Student: The target is small ribosomal subunit protein bS20 from Gammaproteobacteria.

Target sequence: MANTAQARKRVRQADTRRLRNMSQNSSMRTIIKKFNKMIESNMIKEAKEFFTDVVKKVDTMVTKKLIHLNRASRLKSRLSKKLAAHSSK

Starting nanobody sequence: QVQLVESGGGLVQSGDSLRLSCTASGRISGFASIGWYRQAPGKRRELVADIIPDNFIIYADSVKGRFTISRDNTKDTVYLQMNSLKPEDTAVYYCNAFDSKTFDFYWGKGTQVTVSS

Backbone model:
């Protein structure tokens, strides 16, 4: 029979990791929404500064294997293009 | 309707410390982020520090190691502990919040910090 104490410990550890991963994904989505709202609110200088931190967060998510590199690259490219389009206006 | 009220600004000398507070009035549950911006005369408003969910904290490079942002979730209050103040830190400091439901920004009226040499 499996060790029930070890099984319960592993379930608790898996739940902790799942909650942390969900929190990391939620944080990334919030940062992106904040960035997009900065652009929509014509806070372009603030958005340029904030984009550096958006990139850092996205790259961290790749390092933690929470998103694939290709998804991260497409996301960064899309956000960079949005920023550039509003900066030339 | 949310209003942000800053306090703790003032005139200090180089090397001194100040602690800023930002308290929301009204319902502020669900802020996605809250933090501080500053604007010095003749300069654009810049980010100082920001708390994003899961305690992801951003600092401007110019304040890293000197300023510390913290949040008391039970009081919906954000603090900025400013140590080793320099004349370059002279600015109006604004509290800023990002609502998690409406995704709108809220700004305080600002508090003046003046650091003399």
């Amino acid at each position: 029979m499996a060790n029930t104490a070890q099984a319960r410990k592993r379930v608790r550890q898996a739940d902790t990791r799942r909650l942390r991963n969900m929190s990391q994904n939620s944080s990334m989505r919030t940062i992106i929404k904040k960035f997009n709202k900065m652009i929509e609110s014509n806070m372009i200088k603030e958005a340029k500064e904030f984009f550096t931190d958006v990139v850092k967060k996205v790259d961290t998510m790749v390092t933690k294997k929470l998103i694939h590199l290709n998804r991260a690259s497409r996301l960064k490219s899309r956000l960079s293009k949005k920023l550039a389009a509003h900066s030339s206006k | 309707q949310v209003q942000l009220v800053e306090s703790g600004g003032g005139l200090v000398q180089s090397g001194d410390s100040l602690r800023l507070s930002c308290t929301a009035s009204g319902r502020i549950s669900g802020f996605a982020s809250i933090g501080w911006y500053r604007q010095a005369p003749g300069k654009r408003r810049e980010l100082v520090a920001d708390i994003i969910p899961d305690n992801f904290i951003i600092y401007a490079d110019s304040v890293k190691g000197r300023f510390t942002i913290s949040r008391d979730n039970t009081k919906d209050t954000v603090y900025l502990q400013m140590n080793s103040l320099k004349p370059e830190d002279t600015a109006v400091y604004y509290c800023n919040a990002f609502d998690s439901k409406t995704f709108d920004f809220y700004w305080g009226k600002g508090t003046q910090v003046t650091v003399s040499s």

Tutor: Every structure and binding outcome here is computed, not measured.

Student: After Phe105→Ile, is the binder predicted to bind more or less avidly?

Tutor: Far less avidly, it seems. In the binder's CDR3 loop, Phe105 rests against target Lys34, Lys37, Met38 and Met43. Methionines and lysine stems offer a greasy surface that probably suits a broad ring. The isoleucine design cannot be placed reliably, so the starting design remains the incumbent, the best so far.

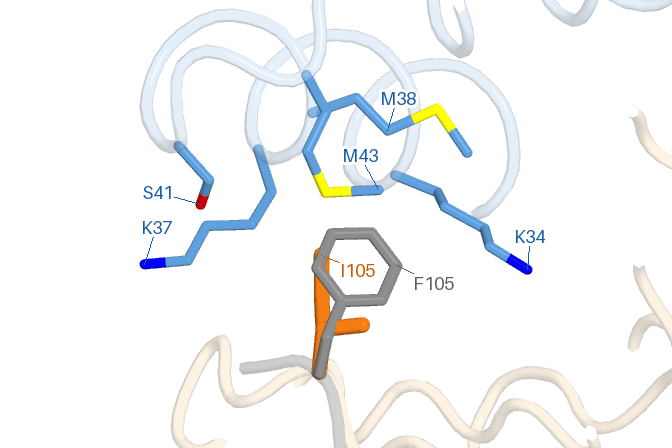
Phe105→Ile, with the old side chain gray, the new one orange and target residues, including Lys34, Met38 and Met43, blue. Here and below, any dashes link polar atoms that lie close in one sampled model; a bond that most other predictions lack is treated as absent in the text.

Student: Is Asp54→His/Asn96→Trp expected to enhance or reduce affinity?

Tutor: It is expected to reduce it greatly. Binder Asp54, in CDR2, touches target Ser23, while binder Asn96, in CDR3, grazes target Lys34. No dependable complex emerges. Tryptophan might crowd that lysine, but either mutation could be responsible.

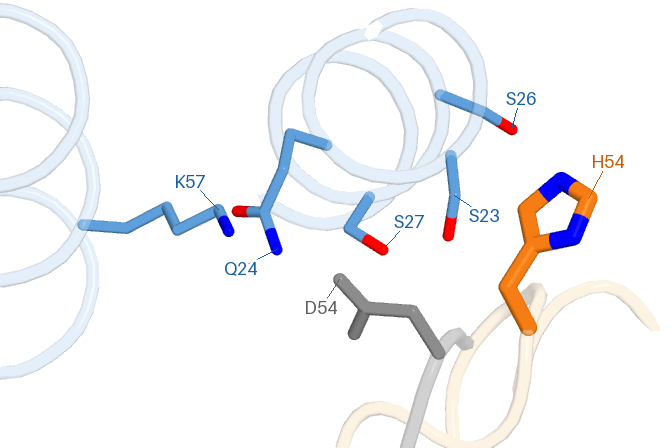
Asp54→His, with target Ser23, Ser27 and Lys57.

Student: Is Ser33→Asn/Asp50→Ser tolerated without loss of affinity?

Tutor: No, much of the predicted affinity is lost. The binder holds target Lys34 through a hydrogen bond from Ser33 in CDR1 and a salt bridge from Asp50 in CDR2. This design changes both partners and finds no convincing fit, plausibly because the lysine loses its countercharge.

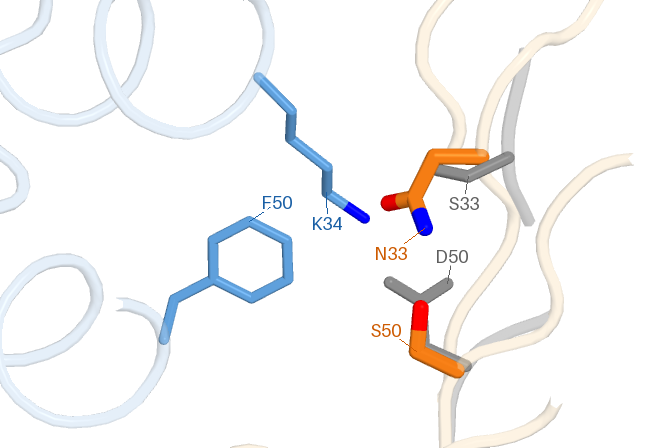
Ser33→Asn/Asp50→Ser overlaid on the incumbent's pose, with target Lys34 and Phe50.

Student: Does the binder bind better with Phe105→Asp?

Tutor: No, it is predicted to bind worse, and its placement is uncertain. A lysine-rich patch might seem to invite an acid, but short, charged aspartate presumably cannot replace the ring's packing against the target's methionines.

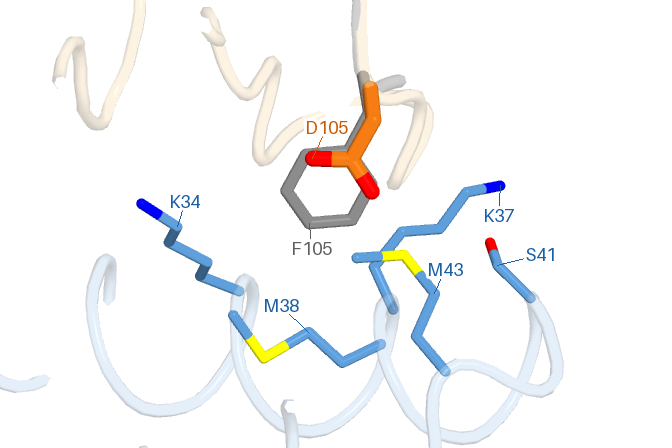
Phe105→Asp overlaid on the incumbent's pose, with target Lys34, Lys37, Met38 and Met43.

Student: What happens to affinity with Phe105→Ser?

Tutor: Computed affinity falls steeply, with no trustworthy bound arrangement. Serine is probably too small and polar to cover the surface beneath the ring. The starting design is still the incumbent.

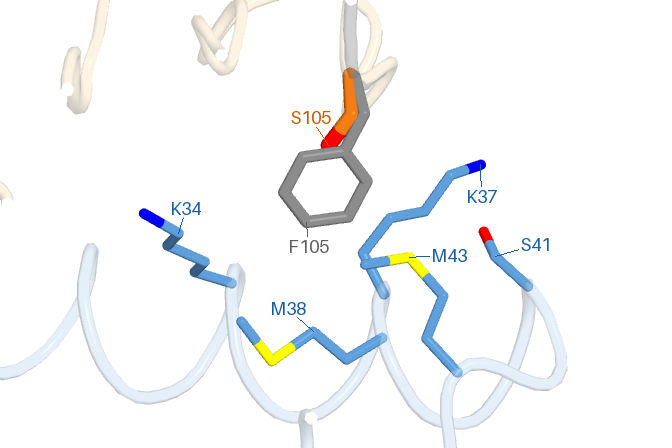
Phe105→Ser overlaid on the incumbent's pose, with target Lys37, Met38 and Met43.

Student: Could Thr102→Lys give the binder a tighter hold?

Tutor: Yes, a tighter hold is predicted, and this becomes the incumbent. Neither residue at this CDR3 position touches the target consistently, so direct contacts don't explain the gain. Nearby, binder Ser100 gains packing and a backbone hydrogen bond with target Lys33. Target Lys37 gains a backbone hydrogen bond with binder Phe103 but loses its salt bridge to binder Asp104. The loop may settle differently.

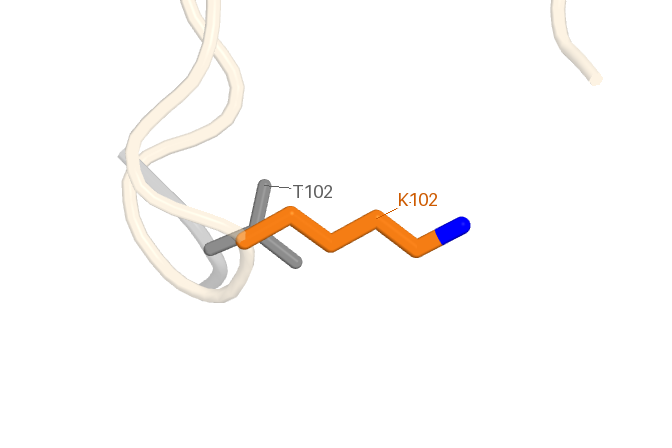
Thr102→Lys, with no target residue near enough to draw.

Student: After Ser33→Arg/Asp104→Ala, is binding more or less avid?

Tutor: Far less avid, by the prediction, with no reliable placement. Binder Asp104 now only brushes target Lys37, whereas binder Ser33 hydrogen-bonds to target Lys34. A long, positive arginine could crowd and repel Lys34, though its effect isn't isolated.

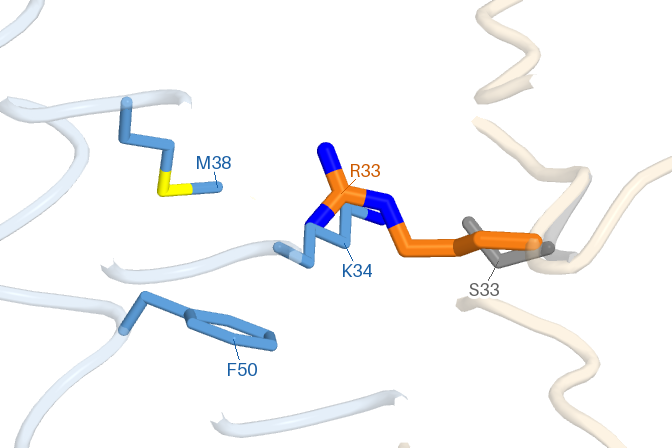
Ser33→Arg overlaid on the incumbent's pose, with target Lys34, Met38 and Phe50.

Student: Is Ser100→Thr expected to be affinity-enhancing or affinity-reducing?

Tutor: It is expected to be neither, so the incumbent stays. The binder's serine has packing and a backbone hydrogen bond with target Lys33, while threonine hardly reaches it. Those contacts appear dispensable.

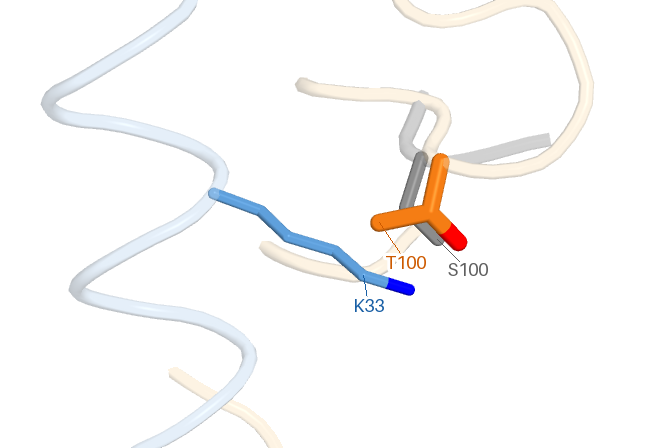
Ser100→Thr, with target Lys33.

Student: Is Asp54→Gln/Phe103→Met tolerated without loss of affinity?

Tutor: Yes, and predicted affinity even improves, so both join Lys102 in the incumbent. Binder Gln54 lies against target Ser23, as aspartate does. In CDR3, Met103 keeps the packing and backbone hydrogen bond with target Lys37 but gives up the ring's contacts with target Lys33 and Glu40. Binder Ser100 also loses its grip on Lys33. Shedding a charge or gaining flexibility might help, but the contacts offer no clear explanation, and neither mutation can take sole credit.

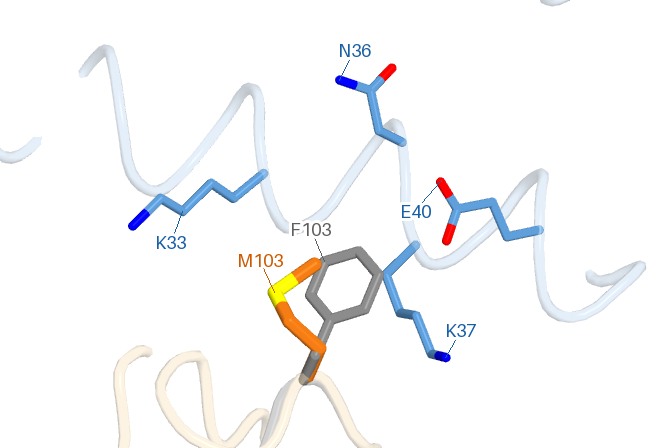
Phe103→Met, with target Lys33, Lys37 and Glu40.

Student: Does the binder bind better with Phe56→Leu/Phe105→Ile?

Tutor: No, modelled binding is worse. In CDR2, Phe56 meets target Ile31 and Lys57, while leucine meets target Ser27 instead. Binder Ile105 keeps the ring's other partners but misses target Lys34. New hydrogen bonds, from binder Gln54 to target Ser23 through the backbone and from binder Asn96 to Lys34, apparently don't compensate. Its earlier showing alone makes Ile105 the likelier cause.

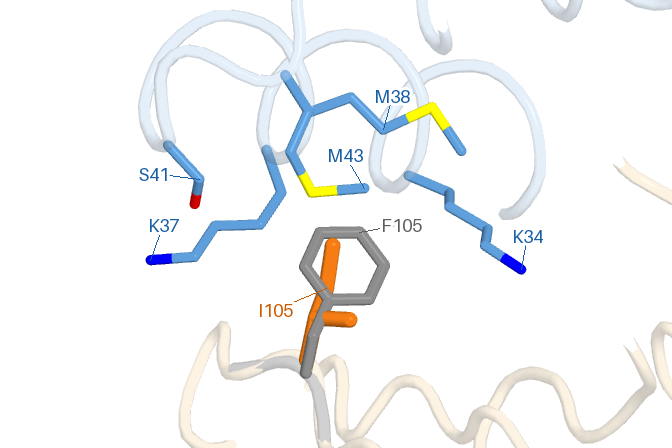
Phe105→Ile, with target Lys34, Lys37, Met38 and Met43.

Student: What happens to affinity when Asp50→Trp/Phe105→Glu is introduced?

Tutor: Predicted affinity falls sharply, and no credible complex forms. One mutation removes the acid paired with target Lys34, and the other puts a charge where the ring meets the target's methionines. Either could be damaging.

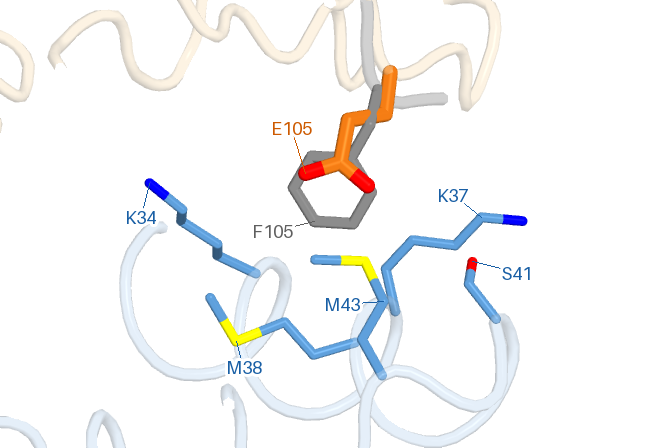
Phe105→Glu overlaid on the incumbent's pose, with target Lys34, Met38 and Met43.

Student: Could Phe56→Leu alone tighten the hold?

Tutor: No, the modelled hold stays similar, and the incumbent keeps Phe56. Leucine retains contact with target Lys57 and loses target Ile31, so this ring seems optional. That further implicates Ile105 in the earlier pairing.

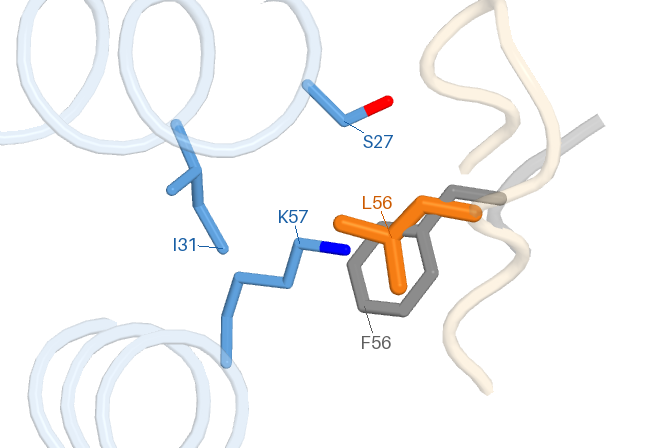
Phe56→Leu, with target Ser27, Ile31 and Lys57.

Student: After Phe105→Tyr, does the binder bind more or less avidly?

Tutor: Far less avidly, the prediction suggests. Tyrosine adds only a hydroxyl, yet the design has no dependable placement. The site by target Met38 and Met43 may lack room or a hydrogen-bond partner for it, so being aromatic seems insufficient.

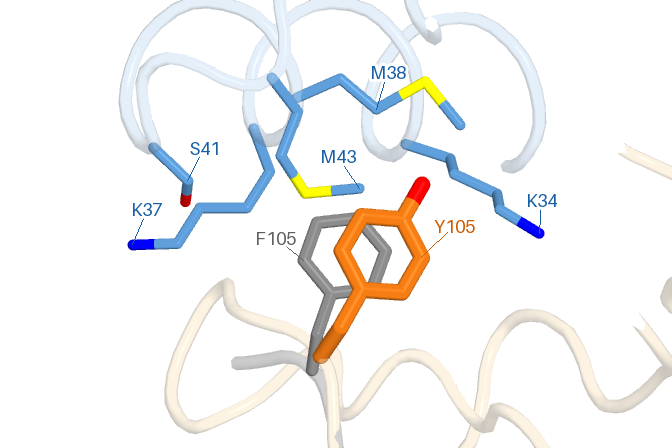
Phe105→Tyr overlaid on the incumbent's pose, with target Met38, Ser41 and Met43.

Student: Is Ser100→Asp/Asp104→Glu expected to enhance or reduce affinity?

Tutor: It is expected to enhance it, and both enter the incumbent. Binder Ser100 only skims target Lys33, whereas Asp100 forms a salt bridge with it. Binder Glu104, like the aspartate it replaces, scarcely meets target Lys37. The new charge pair is a plausible reason, though no design separates the mutations.

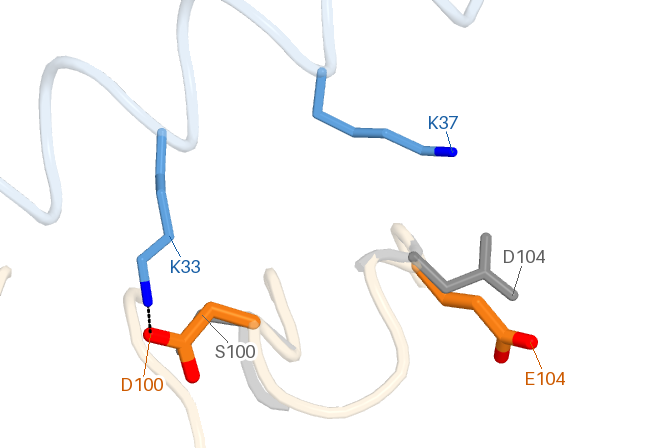
Ser100→Asp/Asp104→Glu, with target Lys33 and Lys37.

Student: Is Met103→Glu/Phe105→Ile tolerated without loss of affinity?

Tutor: No, a large loss is predicted. Binder Glu103 keeps the backbone hydrogen bond to target Lys37, but loses methionine's packing and sits near target Glu40, which probably repels it. Binder Ile105 again misses target Lys34, although binder Asn96 gains a hydrogen bond there. Both mutations may contribute.

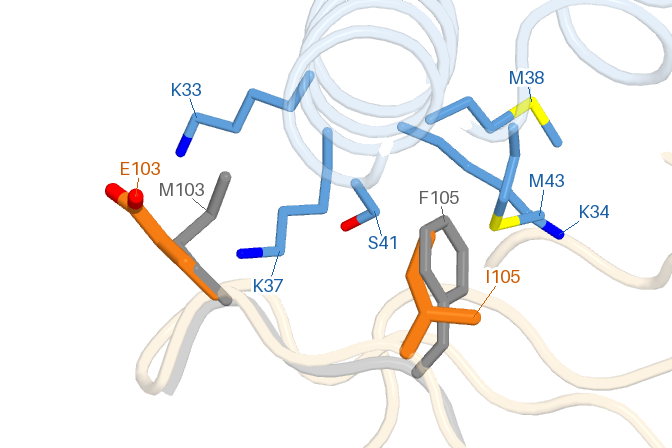
Met103→Glu/Phe105→Ile, with target Lys33, Lys34, Lys37 and Met38.

Student: Does the binder bind better with Asp50→Glu/Ile58→Val?

Tutor: No, computed binding is far worse. Binder Glu50 keeps the salt bridge to target Lys34 and also leans against it. In CDR2, Ile58 nestles against target Phe50 and Asp53, but the shorter valine only grazes Asp53. The binder's framework Leu47 loses contact with Phe50 too. Poorer hydrophobic packing may be the cost, or the longer acid may shift the fit.

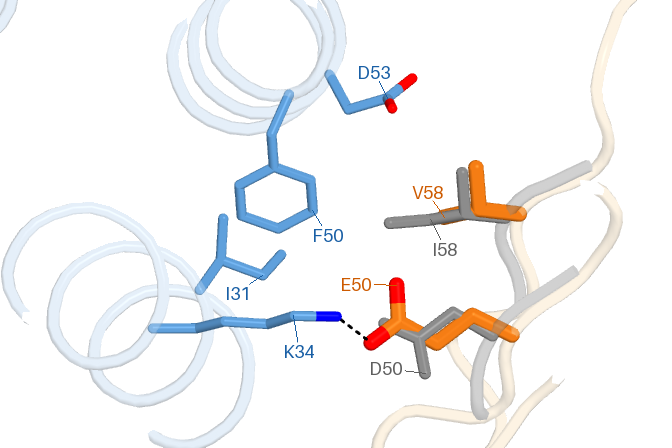
Asp50→Glu/Ile58→Val, with target Lys34, Phe50 and Asp53.

Student: What happens to affinity when Phe56→Leu goes into the current incumbent?

Tutor: Predicted affinity holds steady, and the mutation is not kept. Here both side chains reach target Ser27, Ile31 and Lys57, again suggesting that a smaller hydrophobic residue suffices.

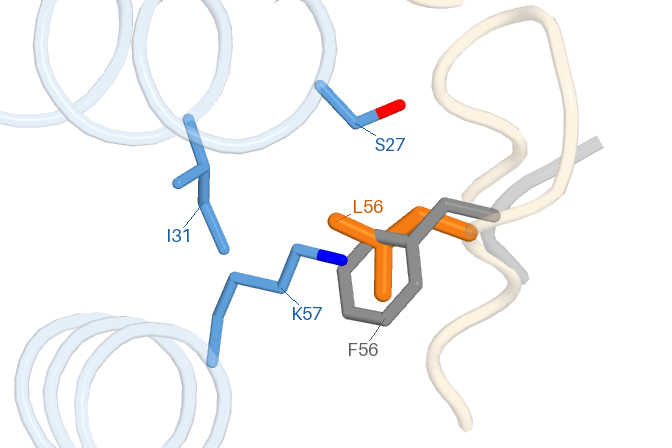
Phe56→Leu, with target Ser27, Ile31 and Lys57.

Student: Which design is best overall?

Tutor: The one carrying Asp54→Gln/Ser100→Asp/Thr102→Lys/Phe103→Met/Asp104→Glu. It is predicted to bind far better than the start, with moderate confidence in its modelled interface.

Final sequence: QVQLVESGGGLVQSGDSLRLSCTASGRISGFASIGWYRQAPGKRRELVADIIPQNFIIYADSVKGRFTISRDNTKDTVYLQMNSLKPEDTAVYYCNAFDDKKMEFYWGKGTQVTVSS

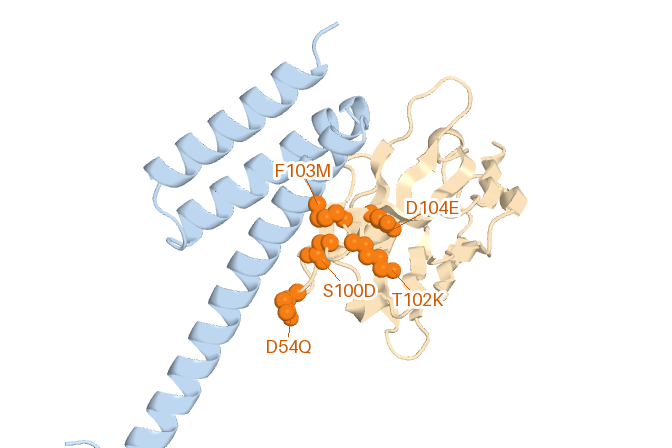
The final complex, with the target pale blue, the binder pale orange and side chains that differ from the start as orange spheres.

Student: What does this target want from a binder?

Tutor: The predictions favor hydrophobic cover for its helical face, with acids placed to meet its lysines. Above all they favor phenylalanine at binder position 105, against target Lys34, Lys37, Met38 and Met43. Isoleucine, aspartate, serine and tyrosine each fare worse there.

They also favor keeping the binder's small Ser33 and acidic Asp50 around target Lys34, and its hydrophobic Ile58 on target Phe50, though that evidence comes from paired mutations. Binder position 56 accepts phenylalanine or leucine.

The predicted gains lie around this core: binder Lys102, Gln54 together with Met103, and Glu104 together with Asp100, which pairs with target Lys33. The predictions argue against bulky or positive residues beside target Lys34, an acid near target Glu40, and trading hydrophobic packing for charge simply because lysines are close.